The starting design was a nanobody (VHH) of 120 residues, set against a YmaF family protein from Paenibacillus, or possibly a single domain of it. The structures and binding effects described here were all inferred by computation, and none was observed in an experiment.

Target sequence: MFATNCQAHAHAFYGSTSINLGHRHNVRFFTYPVNGGPSDCHFHRFQGITYTQDQHFHRFNGYTGPPVYLPDGSHFHWVDDVVDDEPFEFRGQYYITVTGIPRHRHSFQGRTGPPLGYEPPSW

Starting nanobody: EVQLAESGGGLVEPGGSLRLSCAASGRITSKSPMGWGRQAPGKQRELVATIFKGNITYYVDSVKGRFTISRDNAKNTVYLQMNSLKPEDTAVYYCNASPQPDWGDFGSSWGQGTQVTVSS

Computed backbone of the complex, before any changes:
Amino acid sequence: MFATNCQAHAHAFYGSTSINLGHRHNVRFFTYPVNGGPSDCHFHRFQGITYTQDQHFHRFNGYTGPPVYLPDGSHFHWVDDVVDDEPFEFRGQYYITVTGIPRHRHSFQGRTGPPLGYEPPSW
Amino acid sequence: EVQLAESGGGLVEPGGSLRLSCAASGRITSKSPMGWGRQAPGKQRELVATIFKGNITYYVDSVKGRFTISRDNAKNTVYLQMNSLKPEDTAVYYCNASPQPDWGDFGSSWGQGTQVTVSS
Repeated sequence: MFATNCQAHAHAFYGSTSINLGHRHNVRFFTYPVNGGPSDCHFHRFQGITYTQDQHFHRFNGYTGPPVYLPDGSHFHWVDDVVDDEPFEFRGQYYITVTGIPRHRHSFQGRTGPPLGYEPPSW
Repeated sequence: EVQLAESGGGLVEPGGSLRLSCAASGRITSKSPMGWGRQAPGKQRELVATIFKGNITYYVDSVKGRFTISRDNAKNTVYLQMNSLKPEDTAVYYCNASPQPDWGDFGSSWGQGTQVTVSS
């Protein structure tokens, strides 16, 4: 079993958007993985769709901030972004714009969870 | 795709200053992280400073307090002000930029580099 200094890992994010037009959306995603250690300035890409609320969802994509290291040797990243303003609904295998809902935005922010998927330091 | 052009390297004495510039073109927005890495002879490239949207900055410990990264979003240009230079700062400095986030785009680009030499 081999250990490396810069292992690929990802983070989970669980949060909700701001309220706009009387509603909000839940946001849950995993970041894309990146090789990163506890003392570098790595960051992660993310993308996805919100949960459906009021019969629509939004797309989002972005980058996390740099790692924020904790005393126990773990880290998280801040997320601070805005969903795409186009409202969508699913139609079978694809999604289309909901023409009856005006274009609008929601912000979302928070910290990610701890690193997922990288090898333990003792490997 | 992102194209990067570095400038501002040179020869300086210890304690001197240099300002590096990097113009970016292509798929870049104010949401794209940009930064600087360096590679000394016989060593691996290390990332030394990164600027994120909202002008959030990160520096490695060896340059904190001496280097300042900044960005002009209107020109898609990132700068590295290097003060109190030391011989151990001698390296080729590379600009780094991530593309604007969209579906399918992944990874970042590096420039061709600009030499910084600090010696008496």

Numbering runs sequentially along each chain and follows no antibody scheme. The nanobody sat across several target strands and their neighboring loops. In CDR1, Pro33 lay against target Phe43 and Tyr63, while Lys31 reached the backbone of target Asn61 and paired with Asp81. In CDR2, Phe52 covered target Phe43, Gly65 and Pro66, with Ile56 and Tyr58 also meeting Pro66. The binder's Lys53 formed a salt bridge to target Asp81, and its Leu47 and Thr50 rested on target Cys41. CDR3 made backbone hydrogen bonds to target Tyr63 and Arg45, and extended Trp103 toward target Gln47 and Arg59.

The first candidate, S108E, was predicted to boost binding. The serine in CDR3 had made no lasting contact, and the longer glutamate just reached the target loop at Gly37 and Pro38. Elsewhere, the backbone of binder Asp102 gained a hydrogen bond to target Asn61, while binder Tyr58 lost one to the backbone of target Asp40. Such a light touch hardly explains the gain, which may have come partly from CDR3 settling differently. This candidate became the incumbent, the best design so far and the base for further mutations.

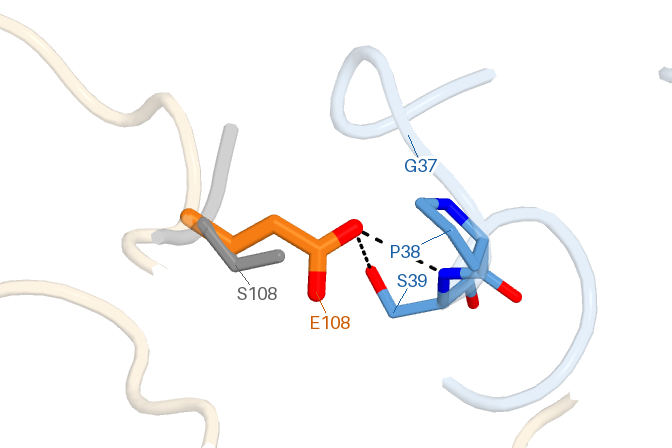
S108E beside target Gly37, Pro38 and Ser39, with the old side chain in gray, the new one in orange and the target's residues in blue. Only one of the repeated predictions is pictured each time, with dashes for its possible hydrogen bonds; the discussion ignores those that don't recur across predictions.

With F106Y, predicted binding was weaker than the incumbent's. The CDR3 phenylalanine had lain against target Tyr32 and Arg45, and the tyrosine kept only Arg45. In this setting the added hydroxyl seems to have cost a ring contact and brought nothing in exchange, so the mutation was dropped.

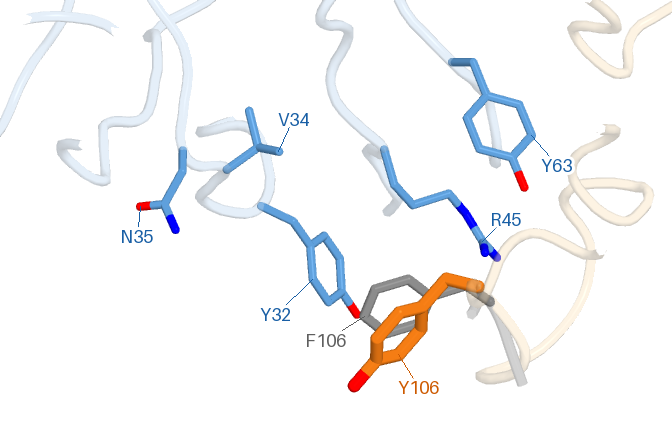
F106Y with target Tyr32, Val34, Asn35, Arg45 and Tyr63.

I56P was expected to reduce affinity sharply. The isoleucine had rested on target Pro66, which the new proline only grazed, and binder Lys53 lost its salt bridge to target Asp81. Proline restricts the backbone and lacks an amide hydrogen, so it may have distorted CDR2 enough to disturb that nearby charge pair. The incumbent stood.

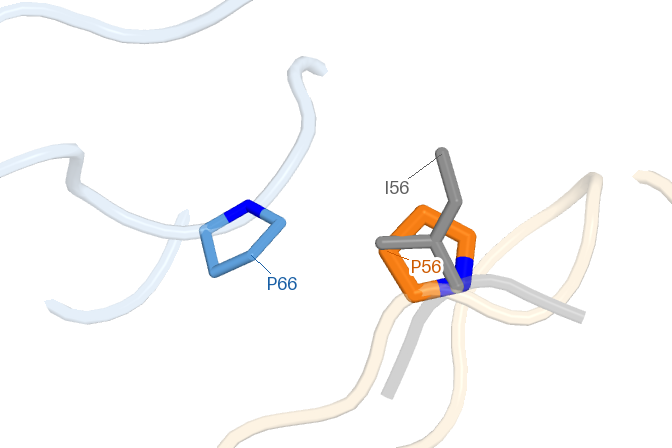
I56P next to target Pro66.

The combination of K53Y, I56F, P101W and F106Q was predicted to destabilize the complex. Tyr53 lay against target Asp80 and Asp81 but could not supply the lysine's charge, and Gln106 gave up most of the aromatic ring's contact. Phe56 did add target Trp78, and Trp101 traded target Gly62 and Tyr63 for Arg45 while staying on Asn61. However, the backbone of binder Asp102 lost its hydrogen bonds to target Arg45 and Asn61. The new bulk apparently did not repay these losses, though no single mutation can be blamed, and none was kept.

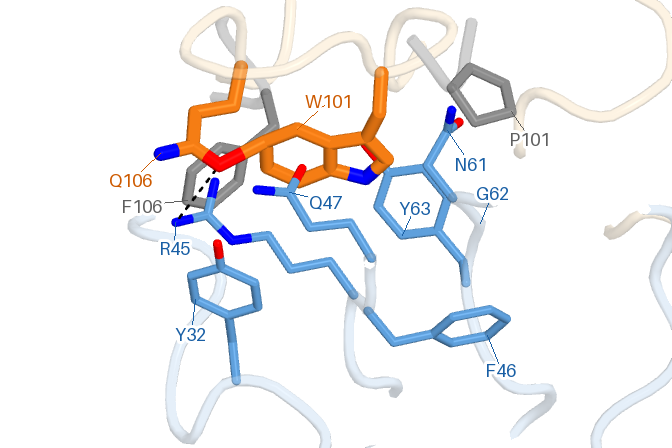
P101W and F106Q among target Tyr32, Arg45, Phe46, Gln47, Asn61, Gly62 and Tyr63.

S98T together with F106A was predicted to diminish binding. Threonine met target Tyr63 much as serine had, whereas alanine was too short for target Tyr32 and scarcely reached Arg45. The salt bridge from binder Lys53 and the bond from binder Asp102 to target Asn61 also went. Removing the ring is the more obvious suspect, but the mutations were not separated, and both were discarded.

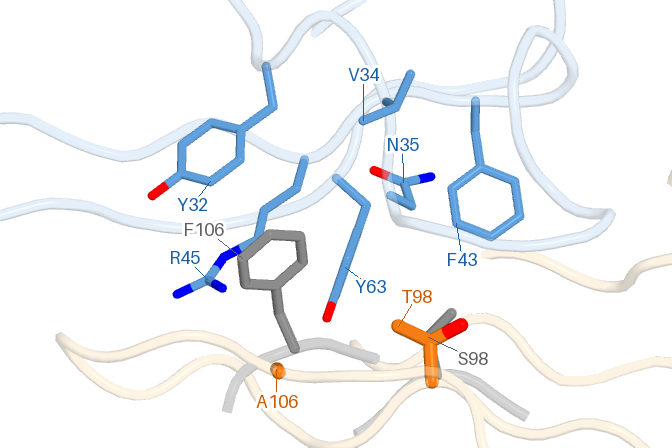
F106A and S98T with target Tyr32, Val34, Asn35, Phe43, Arg45 and Tyr63.

For F52L, Y58W, P99I and P101E, predicted binding was far weaker. The nanobody could no longer be placed reliably, so there were no new contacts to read. The original residues had covered target Phe43, Gly65 and Pro66 from CDR2, and the stretch from Asn61 to Tyr63 from CDR3. Reshaping both surfaces while removing prolines that stiffen the loop was probably too much, and the incumbent stayed.

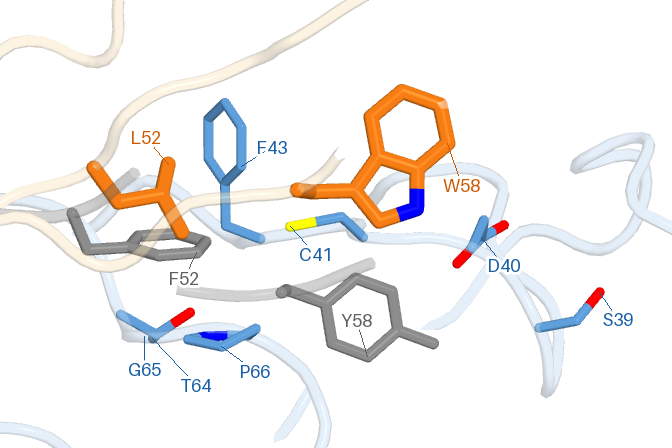
F52L and Y58W near target Ser39, Asp40, Cys41, Phe43, Thr64, Gly65 and Pro66.

A candidate carrying K31S, T50N, S98N and D105A was expected to reduce affinity. In the incumbent, Lys31 only skimmed target Tyr63, Thr50 had no stable partner and Asp105 brushed target Arg45. Ser31 changed little and Ala105 lost touch, while Asn50 gained target Cys41 and Asn98 added target Phe43 to Tyr63. Binder Tyr58 came off target Pro66. The contacts give no clear verdict, although polar amides may be poor partners for such nonpolar side chains. These mutations were set aside.

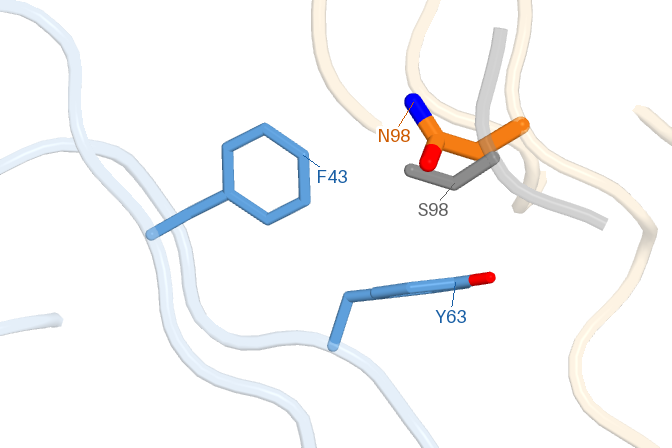
S98N beside target Phe43 and Tyr63.

P99F was predicted to destabilize the complex severely. The backbone hydrogen bond to target Tyr63 survived, but the nanobody shifted on the target. Binder Pro101 left target Asn61 and Gly62, and Lys53 lost target Asp81. New hydrogen bonds from binder Tyr58 to the target backbone at Ser39 and Asp40 did not compensate. The proline, which was retained, probably mattered for the shape it gave CDR3.

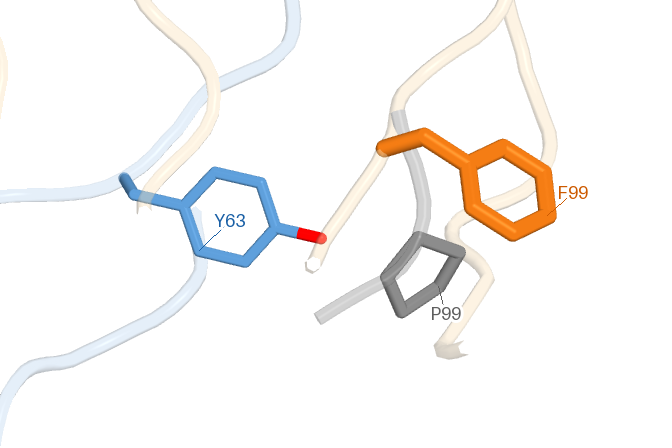
P99F next to target Tyr63.

Combining F52M, S98A, D105K and G107F was predicted to diminish binding greatly. No trustworthy docked arrangement emerged. A flexible chain had replaced the ring over target Phe43, Gly65 and Pro66, a positive charge had arrived near target Arg45, and a bulky ring had replaced a glycine near target Asn35. Any of these could have interfered, and the result said little about Ala98 itself. The incumbent was unchanged.

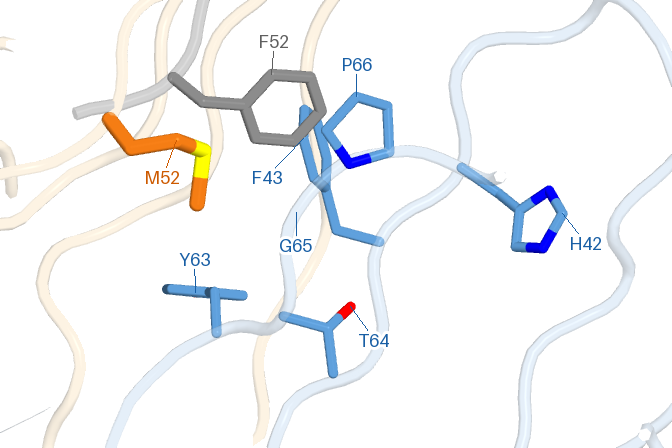
F52M with target His42, Phe43, Tyr63, Thr64, Gly65 and Pro66.

F52Y, P101L, D102Y and G104D were together expected to reduce affinity steeply. Here too the binding mode was left undefined. Tyrosine put a hydroxyl on a ring that had served a largely nonpolar patch. The other mutations rewrote the CDR3 segment that had run along target Arg45 and Asn61, removing a rigid proline and a flexible glycine. A changed loop shape is a plausible but unproven cause, and the candidate was rejected.

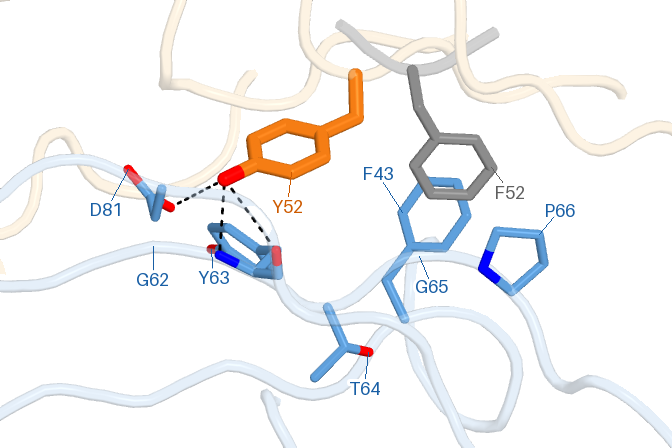
F52Y among target Phe43, Gly62, Tyr63, Thr64, Gly65, Pro66 and Asp81.

With D105E and G107T, predicted binding was stronger. The old residues had only brushed target Arg45 and Asn35, respectively, and neither replacement held a persistent contact. The visible gain was that binder Trp103 now lay against target Asn61. The effect was therefore probably indirect, perhaps because threonine limited the loop's freedom, but neither mutation can be credited alone. Both passed into the new incumbent.

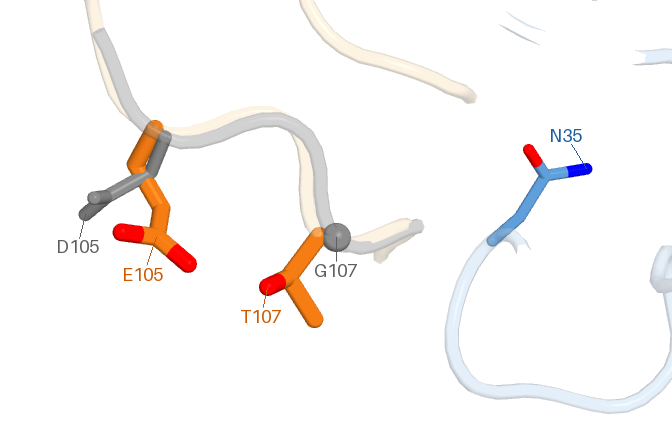
D105E and G107T near target Asn35.

The pair P33M and T50I was predicted to destabilize the complex greatly. The model could not settle on a convincing placement. Pro33 had fitted against target Phe43 and Tyr63, and in this incumbent Thr50 both touched and hydrogen-bonded to target His42. Isoleucine has no hydroxyl for that bond, and methionine may have crowded the aromatic pair. Neither was carried forward.

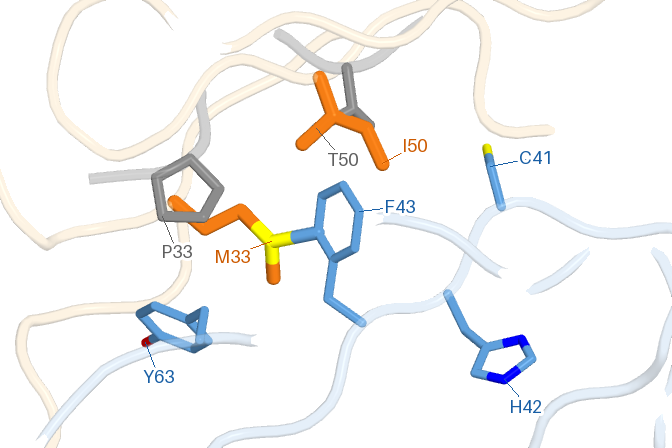
P33M and T50I with target Cys41, His42, Phe43 and Tyr63.

The set K53R, I56V, S98A and F106Y was expected to enhance affinity. Arg53 gave up the lysine's hydrogen bond to the backbone of target Asp80, but kept the salt bridge to Asp81 and lay against that residue. Ala98 met target Phe43 as well as Tyr63, a setting that should suit a methyl group. Tyr106 exchanged target Tyr32 for Asn35 and Tyr63 while holding Arg45, and the backbone of binder Asp102 gained a bond to target Gln47.

F106Y had been unfavorable alone, so it either depended on its new surroundings or was outweighed by its companions. Val56 only grazed target Pro66, which suggests that the earlier proline's penalty involved more than lost packing. All four mutations entered the incumbent, with the credit undivided.

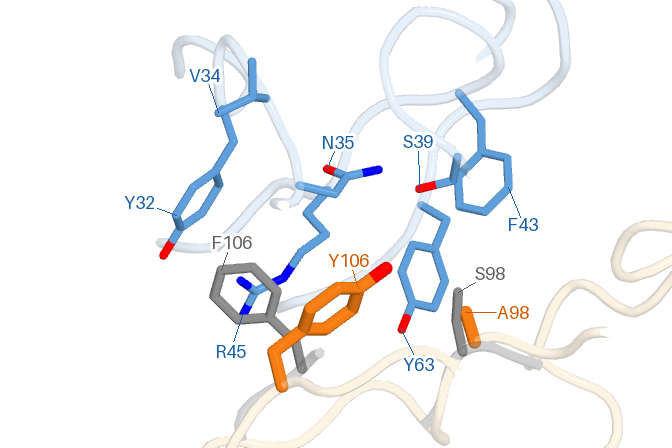
F106Y and S98A among target Tyr32, Val34, Asn35, Ser39, Phe43, Arg45 and Tyr63.

After R53M, predicted binding was much weaker. Methionine is long but uncharged, and it lost target Asp81 and made only glancing contact with Asp80. Binder Lys31 took up a salt bridge to Asp81, yet binder Thr50 left target His42 and Asp102 lost its bond to target Gln47. As a lone mutation, this was good evidence that a positive charge at position 53 helped seat the whole nanobody. Arginine stayed.

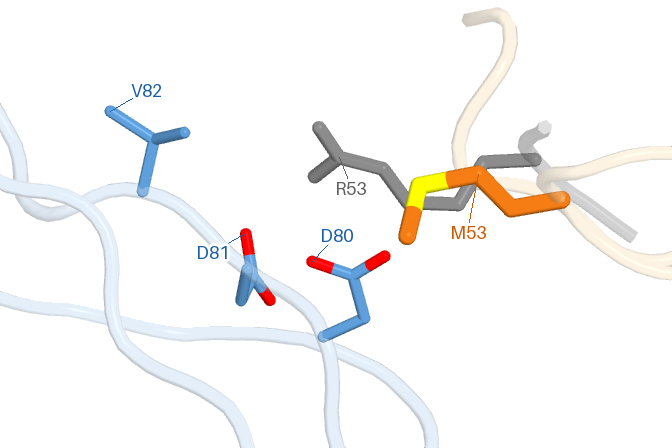
R53M beside target Asp80, Asp81 and Val82.

T50M with D102N was predicted to diminish binding substantially. Met50 lay against target Phe43 in place of the threonine's hydrogen bond and packing with His42, and the backbone of Asn102 bonded to target Arg45 instead of Gln47. Binder Tyr58 also lost target His42, and Trp103 lost target Asn61. Although binder Lys31 again paired with target Asp81, the rearrangement appeared to cost more than it returned, and the incumbent held.

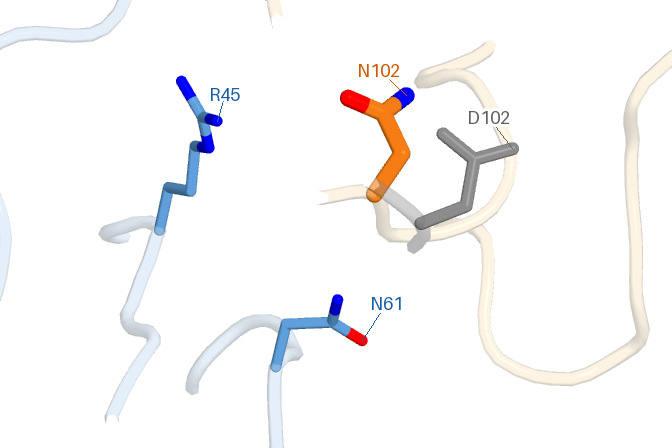
D102N with target Arg45 and Asn61.

T50A was expected to reduce affinity. Alanine lost the hydrogen bond and packing with target His42 and merely brushed Cys41. Binder Val56 closed onto target Pro66, but Tyr58, Asp102 and Trp103 lost their contacts with target His42, Gln47 and Asn61, respectively. This isolated change suggests that threonine's small, hydroxyl-bearing side chain helped position its neighbors, and it was retained.

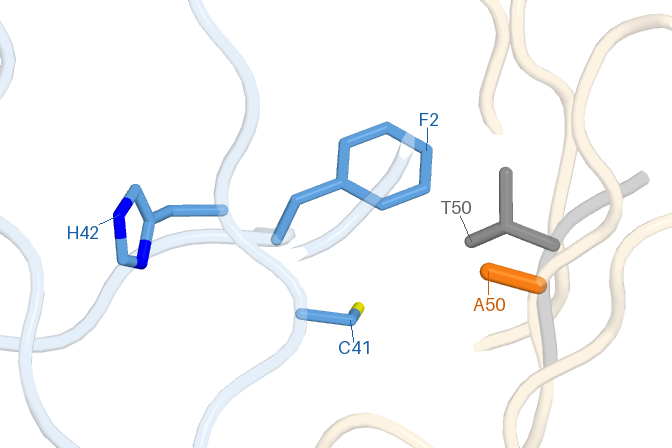
T50A near target Phe2, Cys41 and His42.

The best design overall therefore carried K53R, I56V, S98A, D105E, F106Y, G107T and S108E. Its predicted binding was far stronger than that of the starting design, and its interface was modelled with confidence. Glu108 now lay along target Gly37 to Ser39 and hydrogen-bonded to Ser39. The framework took part too, with binder Gln44 and Arg45 at target Ala3, and binder Leu47 and Trp110 against target Phe2.

Final nanobody: EVQLAESGGGLVEPGGSLRLSCAASGRITSKSPMGWGRQAPGKQRELVATIFRGNVTYYVDSVKGRFTISRDNAKNTVYLQMNSLKPEDTAVYYCNAAPQPDWGEYTESWGQGTQVTVSS

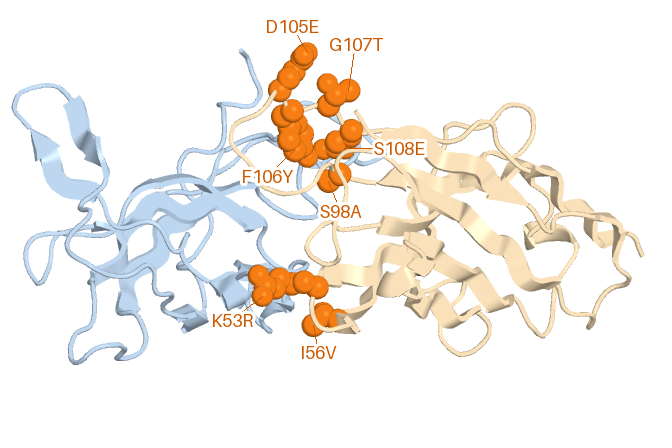
The whole final complex, with the target in pale blue, the binder in pale orange and the side chains that differ from the start as orange spheres.

Taken together, the predictions favored a binder that covered target Phe43, Tyr63 and Pro66 with close-fitting rings and small nonpolar groups, here Pro33, Phe52, Tyr58 and Ala98. Around that patch they favored lysine or arginine at binder position 53 for target Asp81, threonine at 50 for target His42, and glutamate at 108 for the target loop ending at Ser39. In CDR3 they favored keeping Pro99, Pro101, Asp102 and Trp103 along the target strands, with an aromatic ring at 106 against target Arg45.

The clearest things to avoid, each tested alone, were proline at 56, phenylalanine at 99, methionine at 53 and alanine at 50. Every replacement of Phe52 came with an undefined binding mode, though always alongside other mutations, so the predictions favored leaving that ring in place without proving it essential.